# Shaping a minibinder against a RelE/ParE family toxin

A tryptophan sits between two stretches of strand near the target's C-terminus, in a site rich in aromatic and basic side chains. The target is a type II toxin-antitoxin system RelE/ParE family toxin from the Chryseobacterium group, and its partner here is an 82-residue minibinder. Nothing below is measured: every structure and every effect on binding is predicted.

Target sequence: MKNRIDFSPFVKTDLKEIKDWYQKINKTLVDRFFKEFENETQLLSQNPLSKEVKYKDCRISYLKNFPFGIHYKYFDSDNSILIIWYLSRIKKS

Starting binder: GSKKYPYEYLVEVTVDDLDDPEEYLAINFIVESDEKISDEEAKRRALKRLENGDPDPPLPADVNPESLKPKNVVEVEAVQIN

The two are predicted to dock like this:
Amino acid sequence: MKNRIDFSPFVKTDLKEIKDWYQKINKTLVDRFFKEFENETQLLSQNPLSKEVKYKDCRISYLKNFPFGIHYKYFDSDNSILIIWYLSRIKKS
Amino acid sequence: GSKKYPYEYLVEVTVDDLDDPEEYLAINFIVESDEKISDEEAKRRALKRLENGDPDPPLPADVNPESLKPKNVVEVEAVQIN
């Protein structure tokens, strides 16, 4: 059974910043990043308990090829995963 | 902890990174409460924890603690998640 993935408003902003930053460097990095991000969120949808709790019932899944962690919370009550935030550093425009 | 809170708020405090003028730091807090509170109250609680160096999760060791001073705060956003 796949669990529903929800994204906090902070994640949407983080993803836009990552996209804009990688587009300035190498456009193929954008595609590679989002593919890895999507693959990882799919794995979490299948097994949300695969990572240990790190803080306040939140868990972290780190990407293999990018220096980012996906912070998420699992809600057993409705079988959902909330992706909370992704970045600790944000490029200035 | 053993206690679950019915209300949870994500608060993101954005600060200037004194060591890297091209970046902001996002300092994150999960504010837990037995009662529903306003977003402004959640922000106030997170800013108090910022003064005490108590984010969720703890910051990496290479973060300059002077960047966490209130004068470097650029933006504070809050959202209820539970």
């Amino acid at each position: 059974m796949k669990n529903r993935i929800d994204f906090s408003p902070f994640v949407k902003t983080d993803l836009k910043e990552i996209k804009d930053w990688y587009q300035k460097i190498n456009k193929t990095l954008v595609d590679r990043f989002f593919k890895e991000f999507e693959n990882e969120t799919q794995l979490l949808s299948q097994n949300p308990l695969s990572k240990e709790v790190k803080y306040k019932d939140c868990r972290i899944s780190y990407l293999k090829n990018f220096p980012f962690g996906i912070h998420y919370k699992y809600f057993d009550s409705d079988n959902s995963i909330l992706i909370i935030w992704y970045l600790s550093r944000i490029k200035k425009s | 902890g053993s206690k679950k809170y019915p209300y949870e708020y994500l608060v993101e405090v954005t600060v200037d990174d004194l060591d890297d003028p091209e970046e902001y730091l996002a300092i994150n807090f999960i504010v837990e409460s037995d009662e529903k509170i306003s977003d402004e109250e959640a922000k106030r609680r997170a800013l108090k924890r910022l003064e005490n160096g108590d984010p969720d999760p703890p910051l990496p060791a290479d973060v300059n603690p002077e960047s966490l001073k209130p004068k470097n705060v650029v933006e504070v956003e809050a959202v209820q998640i539970n």

At the start, the binder's second strand pairs with the target's last strand at Ser88 and Ile90, and its first and third strands cover target Phe10. Each design applies replacements to the incumbent, the best binder so far.

## The paired strand and nearby loops

Problem: Binder Pro57, in a loop, rests against target Tyr55 and His71, while loop residue Pro65 has no lasting contact. What does P57I/P65K do?

Solution: Predicted binding is greatly reduced, and the incumbent stays. No reliable complex emerges. Losing both prolines may loosen the loop, but their effects cannot be separated.

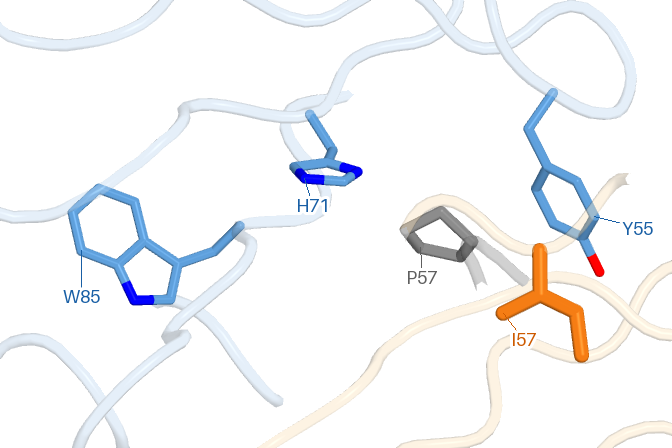
P57I, with the old side chain in gray, the new one in orange, and target Tyr55, His71 and Trp85 in blue. In every panel, a dashed line is a polar contact in that particular model; the text counts only contacts that most of the models share.

Problem: Binder Leu25, on the second strand, leans on target Arg89, and Val79, on the third, covers target Pro9 and Phe10. How does L25D/V79G fare?

Solution: Predicted affinity falls steeply, and the binder cannot be placed with confidence. Both replacements remove nonpolar surface and suit strands poorly, so either could be responsible.

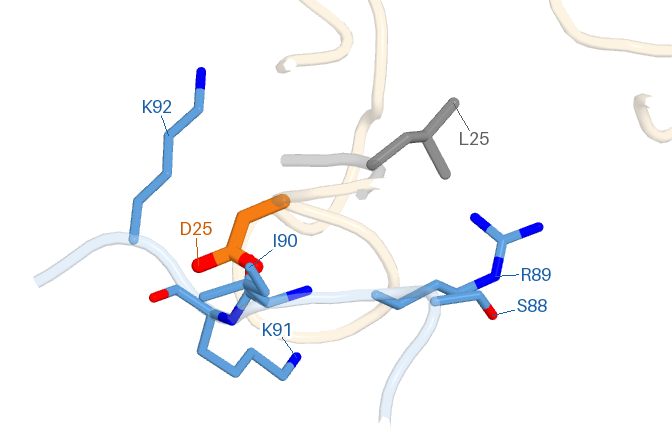
L25D, overlaid on the earlier design's pose, beside target residues Ser88 through Lys92.

Problem: Binder Ala26 touches target Ser88 and pairs with its backbone, while Arg49, in the binder's helix, lies near the similarly charged target Lys56. What follows from A26G/R49I?

Solution: Predicted affinity is lower. Gly26 keeps the backbone hydrogen bond but loses the packing, and Ile49 finds no regular partner. Binder Asn28 gains hydrogen bonds to target Trp85 and Tyr86, while packing elsewhere thins. Glycine's flexibility in a paired strand is a plausible cost, though it is not tested alone.

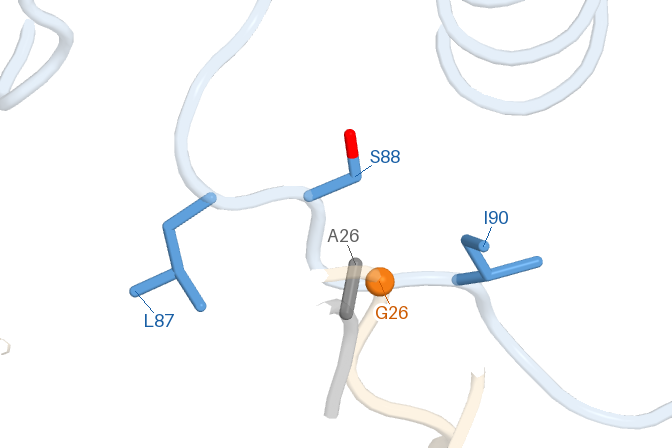
A26G with target Leu87, Ser88 and Ile90.

Problem: In the binder's loops, Glu22 makes a backbone hydrogen bond with target Lys92, and Pro55 has no consistent contact. What happens with E22D/P55F?

Solution: Predicted binding is improved, and this design becomes the incumbent. Asp22 keeps the backbone bond, and Phe55 only grazes target Tyr86. Binder Ile27 now meets target Tyr86 and Leu87, and Asn28 bonds to the backbone of target Trp85, although some other packing is lost. The gain may come from the second strand settling differently.

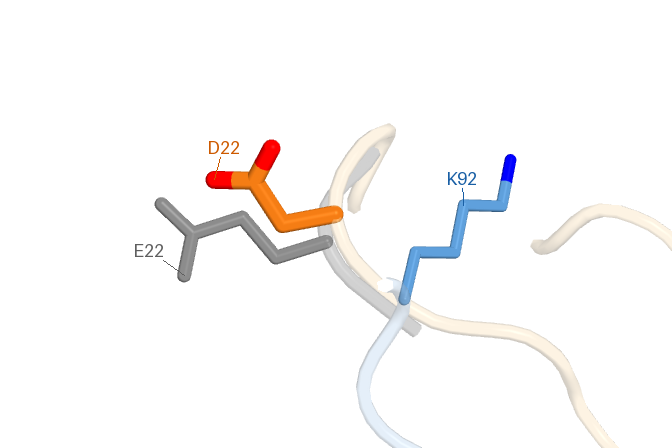
E22D near target Lys92, with the old binder overlaid on the new pose.

## Aromatic patches and their charged borders

Problem: Binder Lys4, in a loop, touches target Asp57. On the binder's strands, Glu12 lies against target Phe10 near Asp14, and Glu32 forms a salt bridge with target Lys56. What is the effect of K4L/E12V/E32I?

Solution: Predicted affinity is far lower, with no dependable binding geometry. Each replacement makes a charged side chain hydrophobic, which may suit these polar borders badly, but no single one can be blamed.

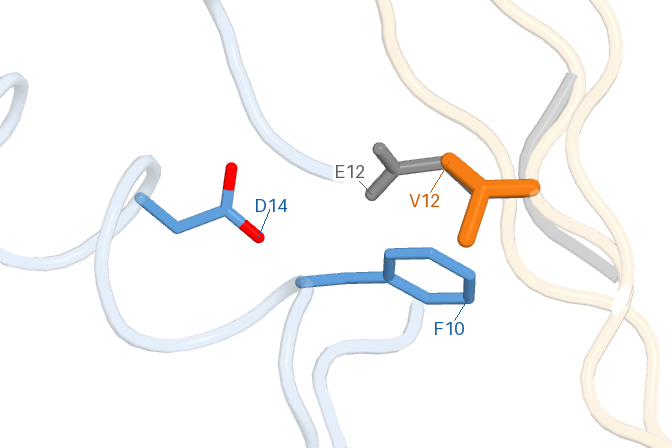
E12V, superimposed on the earlier design's pose, with target Phe10 and Asp14.

Problem: Binder Lys3, in a loop, has no persistent contact, whereas Glu32 lies along target Lys56 and pairs with its charge. Where does K3E/E32L lead?

Solution: Predicted binding is sharply reduced, and the binder's placement is uncertain. This design and the previous one share a hydrophobic residue at position 32, hinting that glutamate is preferred beside the target lysine. Both carry other replacements, so the inference is tentative.

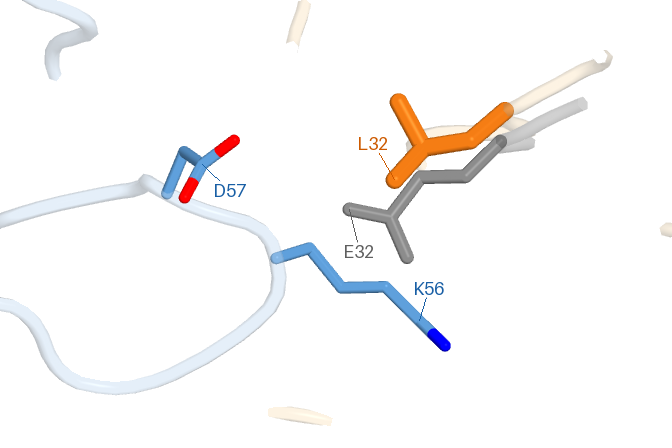
E32L beside target Lys56 and Asp57.

Problem: In the incumbent, binder Pro57 contacts target Tyr55 and Tyr86, and its backbone hydrogen-bonds to Tyr86. What does P57Q bring?

Solution: Predicted affinity rises, and Gln57 is carried forward. It keeps those contacts and also reaches target Ile60 and His71. Glutamine's longer, flexible chain probably fills this patch better, with an amide compatible with tyrosine and histidine. Binder Ile30 gains a backbone hydrogen bond to target Lys56, while Glu32 loses its salt bridge there, so that bridge appears dispensable.

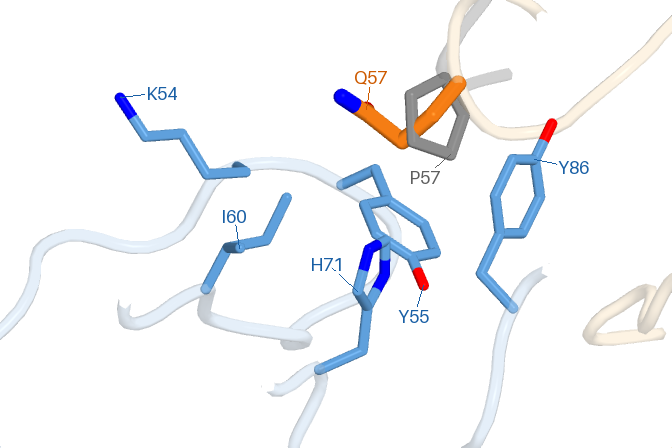
P57Q among target Tyr55, Ile60, His71 and Tyr86.

Problem: Binder Ala78, on the third strand, only brushes target Phe10. How does A78Y turn out?

Solution: Predicted affinity falls a long way, and the modelled complex is too uncertain to show why. With only one replacement, the cost belongs to the tyrosine. Its ring may be too bulky for the interface or the binder's own fold.

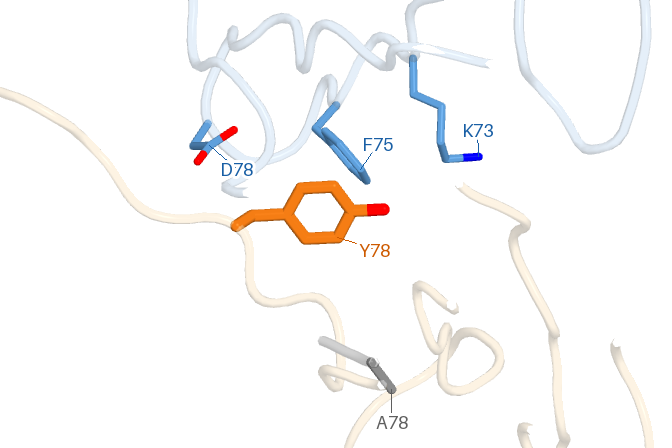
A78Y, placed on the earlier design's pose, with target Lys73, Phe75 and Asp78.

Problem: Binder Pro21, in a loop, hydrogen-bonds to target Lys92 through its backbone. What comes of P21E?

Solution: Predicted binding is essentially unchanged, and the incumbent keeps Pro21. Glu21 makes the same bond, which presumably depends little on the side chain.

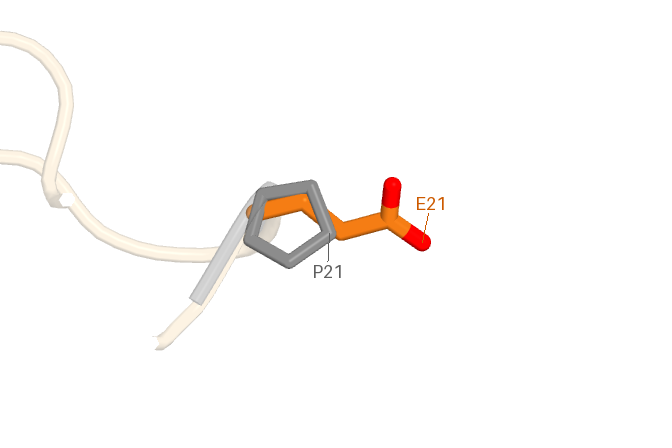
P21E, with no target residue near enough to be drawn.

Problem: Binder Glu12 rests on target Phe10, close to the negative charge of target Asp14. What does E12F do?

Solution: Predicted binding is much reduced. Phe12 touches target Ser8, Pro9 and Phe10, but binder Leu10 loses its hold on target Phe10 and Ile84. The ring seems to displace its neighbour's packing, a cost that would outweigh any relief of charge repulsion.

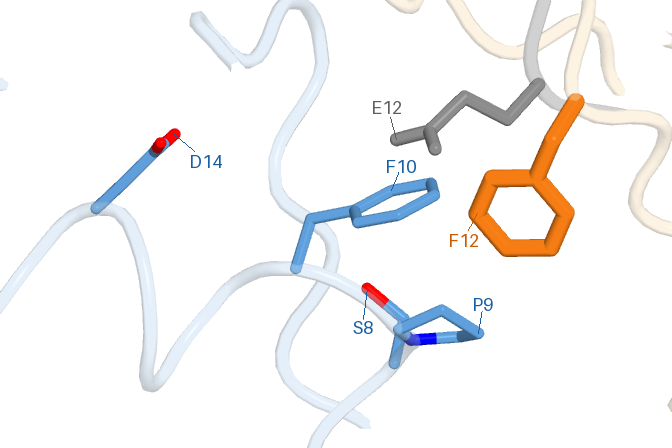
E12F with target Ser8, Pro9, Phe10 and Asp14.

## Around the target's C-terminal strand

Problem: Binder Asp22 pairs with the backbone of target Lys92, loop residue Leu68 has no stable contact, and Asn82, ending the third strand, touches target Phe75. How does D22A/L68F/N82Q compare?

Solution: Predicted affinity is higher, and all three replacements enter the incumbent. Ala22 and Gln82 keep the earlier contacts. Phe68 now lies against target Leu87, as does binder Pro60, while Ile27 leaves it. Binder Lys4 also gains a salt bridge to target Asp57. Better hydrophobic cover of the target leucine is a reasonable explanation, though L68F is not isolated.

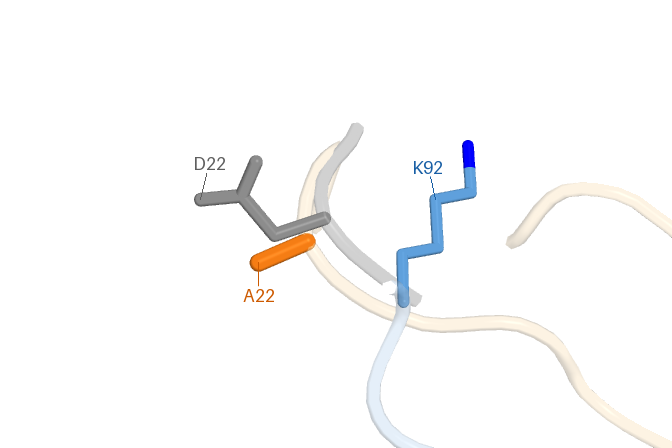
D22A next to target Lys92.

Problem: Binder Gln57 spans target Tyr55, Ile60, His71 and Tyr86. What happens with Q57P in this setting?

Solution: Predicted affinity falls sharply. Proline keeps the target tyrosines and the backbone bond but no longer reaches Ile60 or His71. Binder Lys4 and Asp56 lose their salt bridges, while Glu32 regains its own. This single replacement supports the idea that glutamine's reach matters.

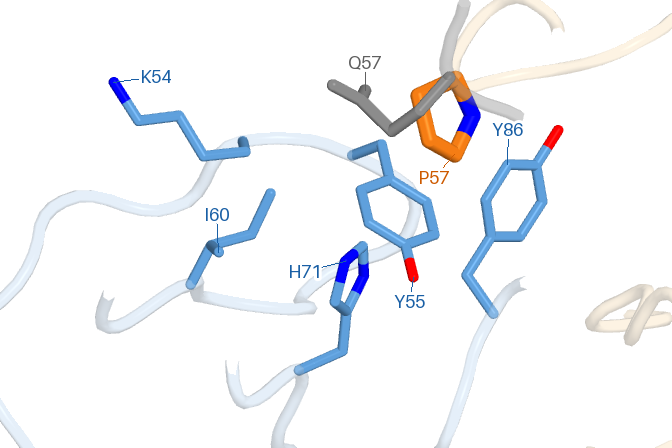
Q57P among target Tyr55, Ile60, His71 and Tyr86.

Problem: Binder Ala22 bonds to the backbone of target Lys92, and Leu25 touches target Arg89. Further along the second strand, Ile30 contacts target Lys56 and Cys58, with a backbone bond to Lys56. What results from A22P/L25V/I30V?

Solution: Predicted binding is heavily reduced. Pro22 preserves its backbone bond, but Val25 meets target Leu87 instead of Arg89. Val30 still touches target Lys56, without the hydrogen bond or the Cys58 contact. The valines may be too short, although the proline could also contribute.

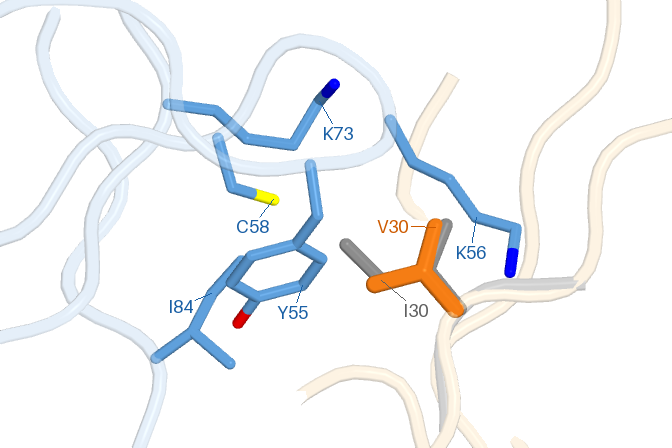
I30V with target Tyr55, Lys56, Cys58, Lys73 and Ile84.

Problem: In the binder's loops, Ala22 holds target Lys92 backbone to backbone, and Pro60 sits against target Leu87. What does A22D/P60A change?

Solution: Predicted affinity stays about level, so the incumbent remains. Asp22 retains the bond, Ala60 only skims target Leu87, and binder Val63 loses contact with that leucine. Binder Phe68 may supply enough cover there to make these contacts secondary.

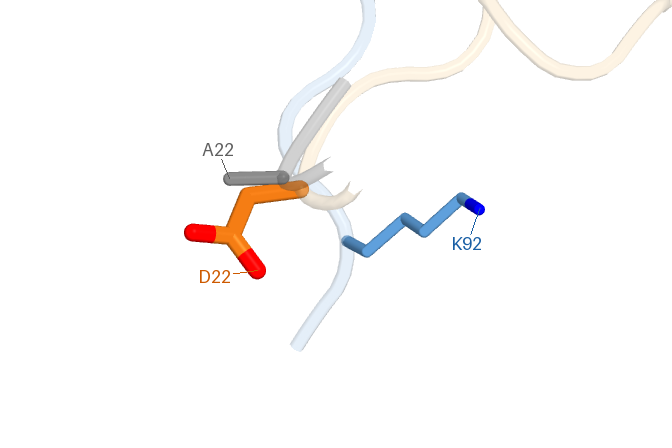
A22D next to target Lys92.

## The target's basic side chains and their neighbours

Problem: Binder Arg49 places a positive charge from the helix near target Lys56. How does R49D fare?

Solution: Predicted binding is about unchanged, and Arg49 stays. Asp49 scarcely reaches the lysine, so charge here seems to matter little. This tolerance also makes glycine the likelier cause of the earlier A26G/R49I result, without proving it.

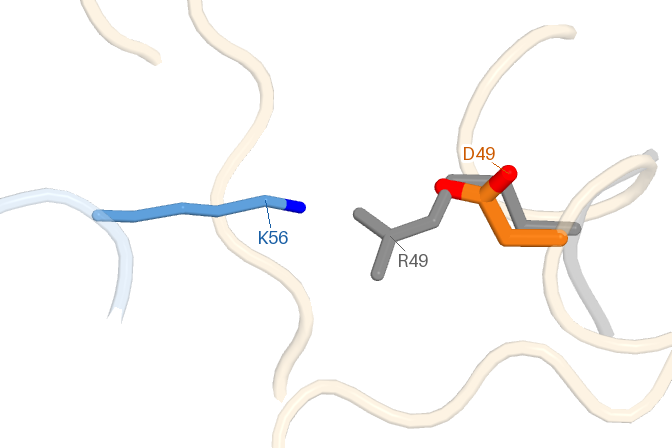
R49D near target Lys56.

Problem: Binder Glu8, on the first strand, forms a salt bridge with target Lys73 while sitting near the acidic target Asp57. What is the effect of E8D?

Solution: Predicted affinity hardly moves, and the replacement is not kept. Asp8 maintains the bridge and is no longer close to target Asp57. Either acid appears to serve, and the repulsion is probably minor.

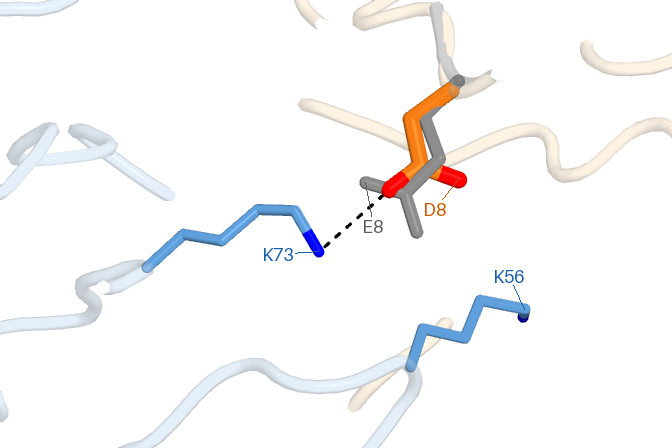
E8D with target Lys56 and Lys73.

Problem: Binder Asp62, in a loop, engages target Arg89 through a salt bridge and a backbone hydrogen bond. What follows from D62Q?

Solution: Predicted binding is roughly unchanged, leaving the incumbent in place. Gln62 makes only glancing contact with the arginine. Binder Asp17 and Glu23 also pair with that residue, which may make the lost interactions redundant.

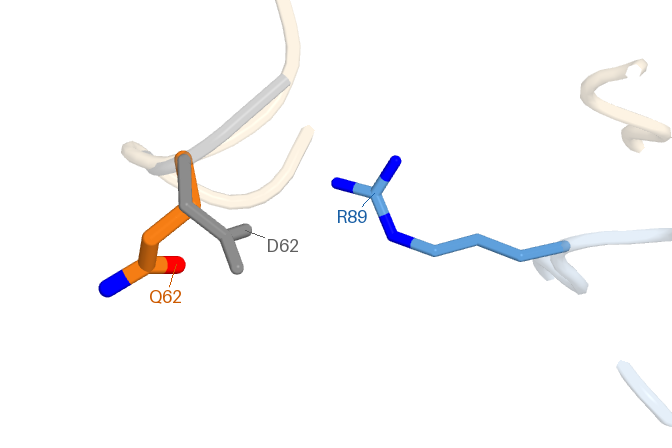
D62Q beside target Arg89.

Problem: Binder Gln57 contacts target Tyr55, Ile60, His71 and Tyr86, and Ile81, on the third strand, lies against target Lys73 and Leu82. How does Q57V/I81E turn out?

Solution: Predicted affinity is much lower. Val57 keeps the other contacts but misses target Ile60. Glu81 forms a salt bridge with target Lys73 in place of the isoleucine's packing. Shorter reach, lost hydrophobic contact or both could account for the fall.

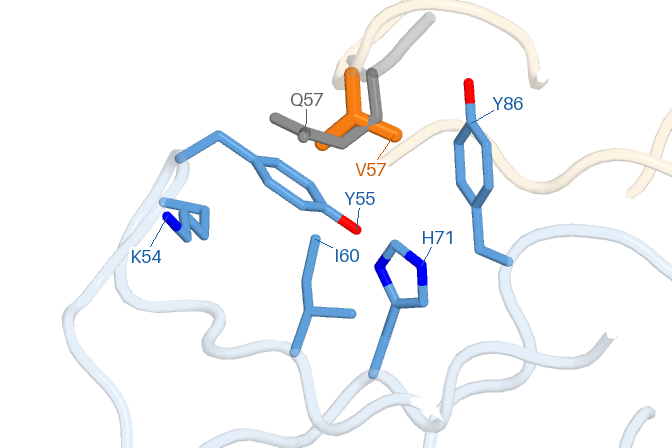
Q57V among target Tyr55, Ile60, His71 and Tyr86.

## The whole interface

The best design is the incumbent produced by D22A/L68F/N82Q. It differs from the start by E22A/P55F/P57Q/L68F/N82Q, its predicted binding is greatly improved over the start, and its interface is modelled with confidence.

Final binder: GSKKYPYEYLVEVTVDDLDDPAEYLAINFIVESDEKISDEEAKRRALKRLENGDFDQPLPADVNPESFKPKNVVEVEAVQIQ

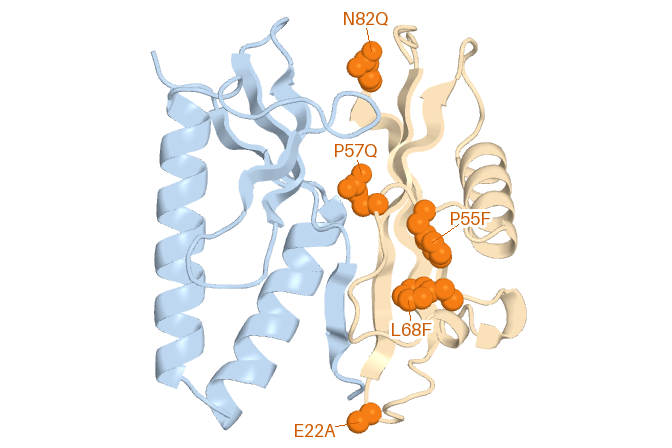
The final complex, with the target in pale blue, the binder in pale orange, and side chains that differ from the start as orange spheres.

The predictions favor a binder whose backbone, at positions 22, 24, 26 and 28, pairs with the target from Lys92 back to Trp85. The clearest side-chain preference is glutamine at binder position 57, reaching target Ile60 as well as Tyr55, His71 and Tyr86. Proline is less favored there, and designs carrying valine or isoleucine alongside other replacements fare poorly.

Nonpolar cover also appears favored: binder Leu10 and Val79 on target Phe10, Leu25 along target Arg89, Ile30 at target Cys58, Phe68 on target Leu87, and Ile81 at target Leu82. Most of that evidence comes from combined replacements, as does the case for keeping binder Ala26 and Glu32. Either acid at binder position 8 suits target Lys73, while binder positions 21, 22, 49, 60 and 62 allow some variation.

The predictions argue against aromatic rings at binder positions 12 and 78 and, less firmly, against glycine in the strands, shortened hydrophobic side chains at the interface, and a hydrophobic residue at position 32. Although the site is rich in lysine and arginine, they favor preserving strand pairing and close packing over adjusting peripheral charges.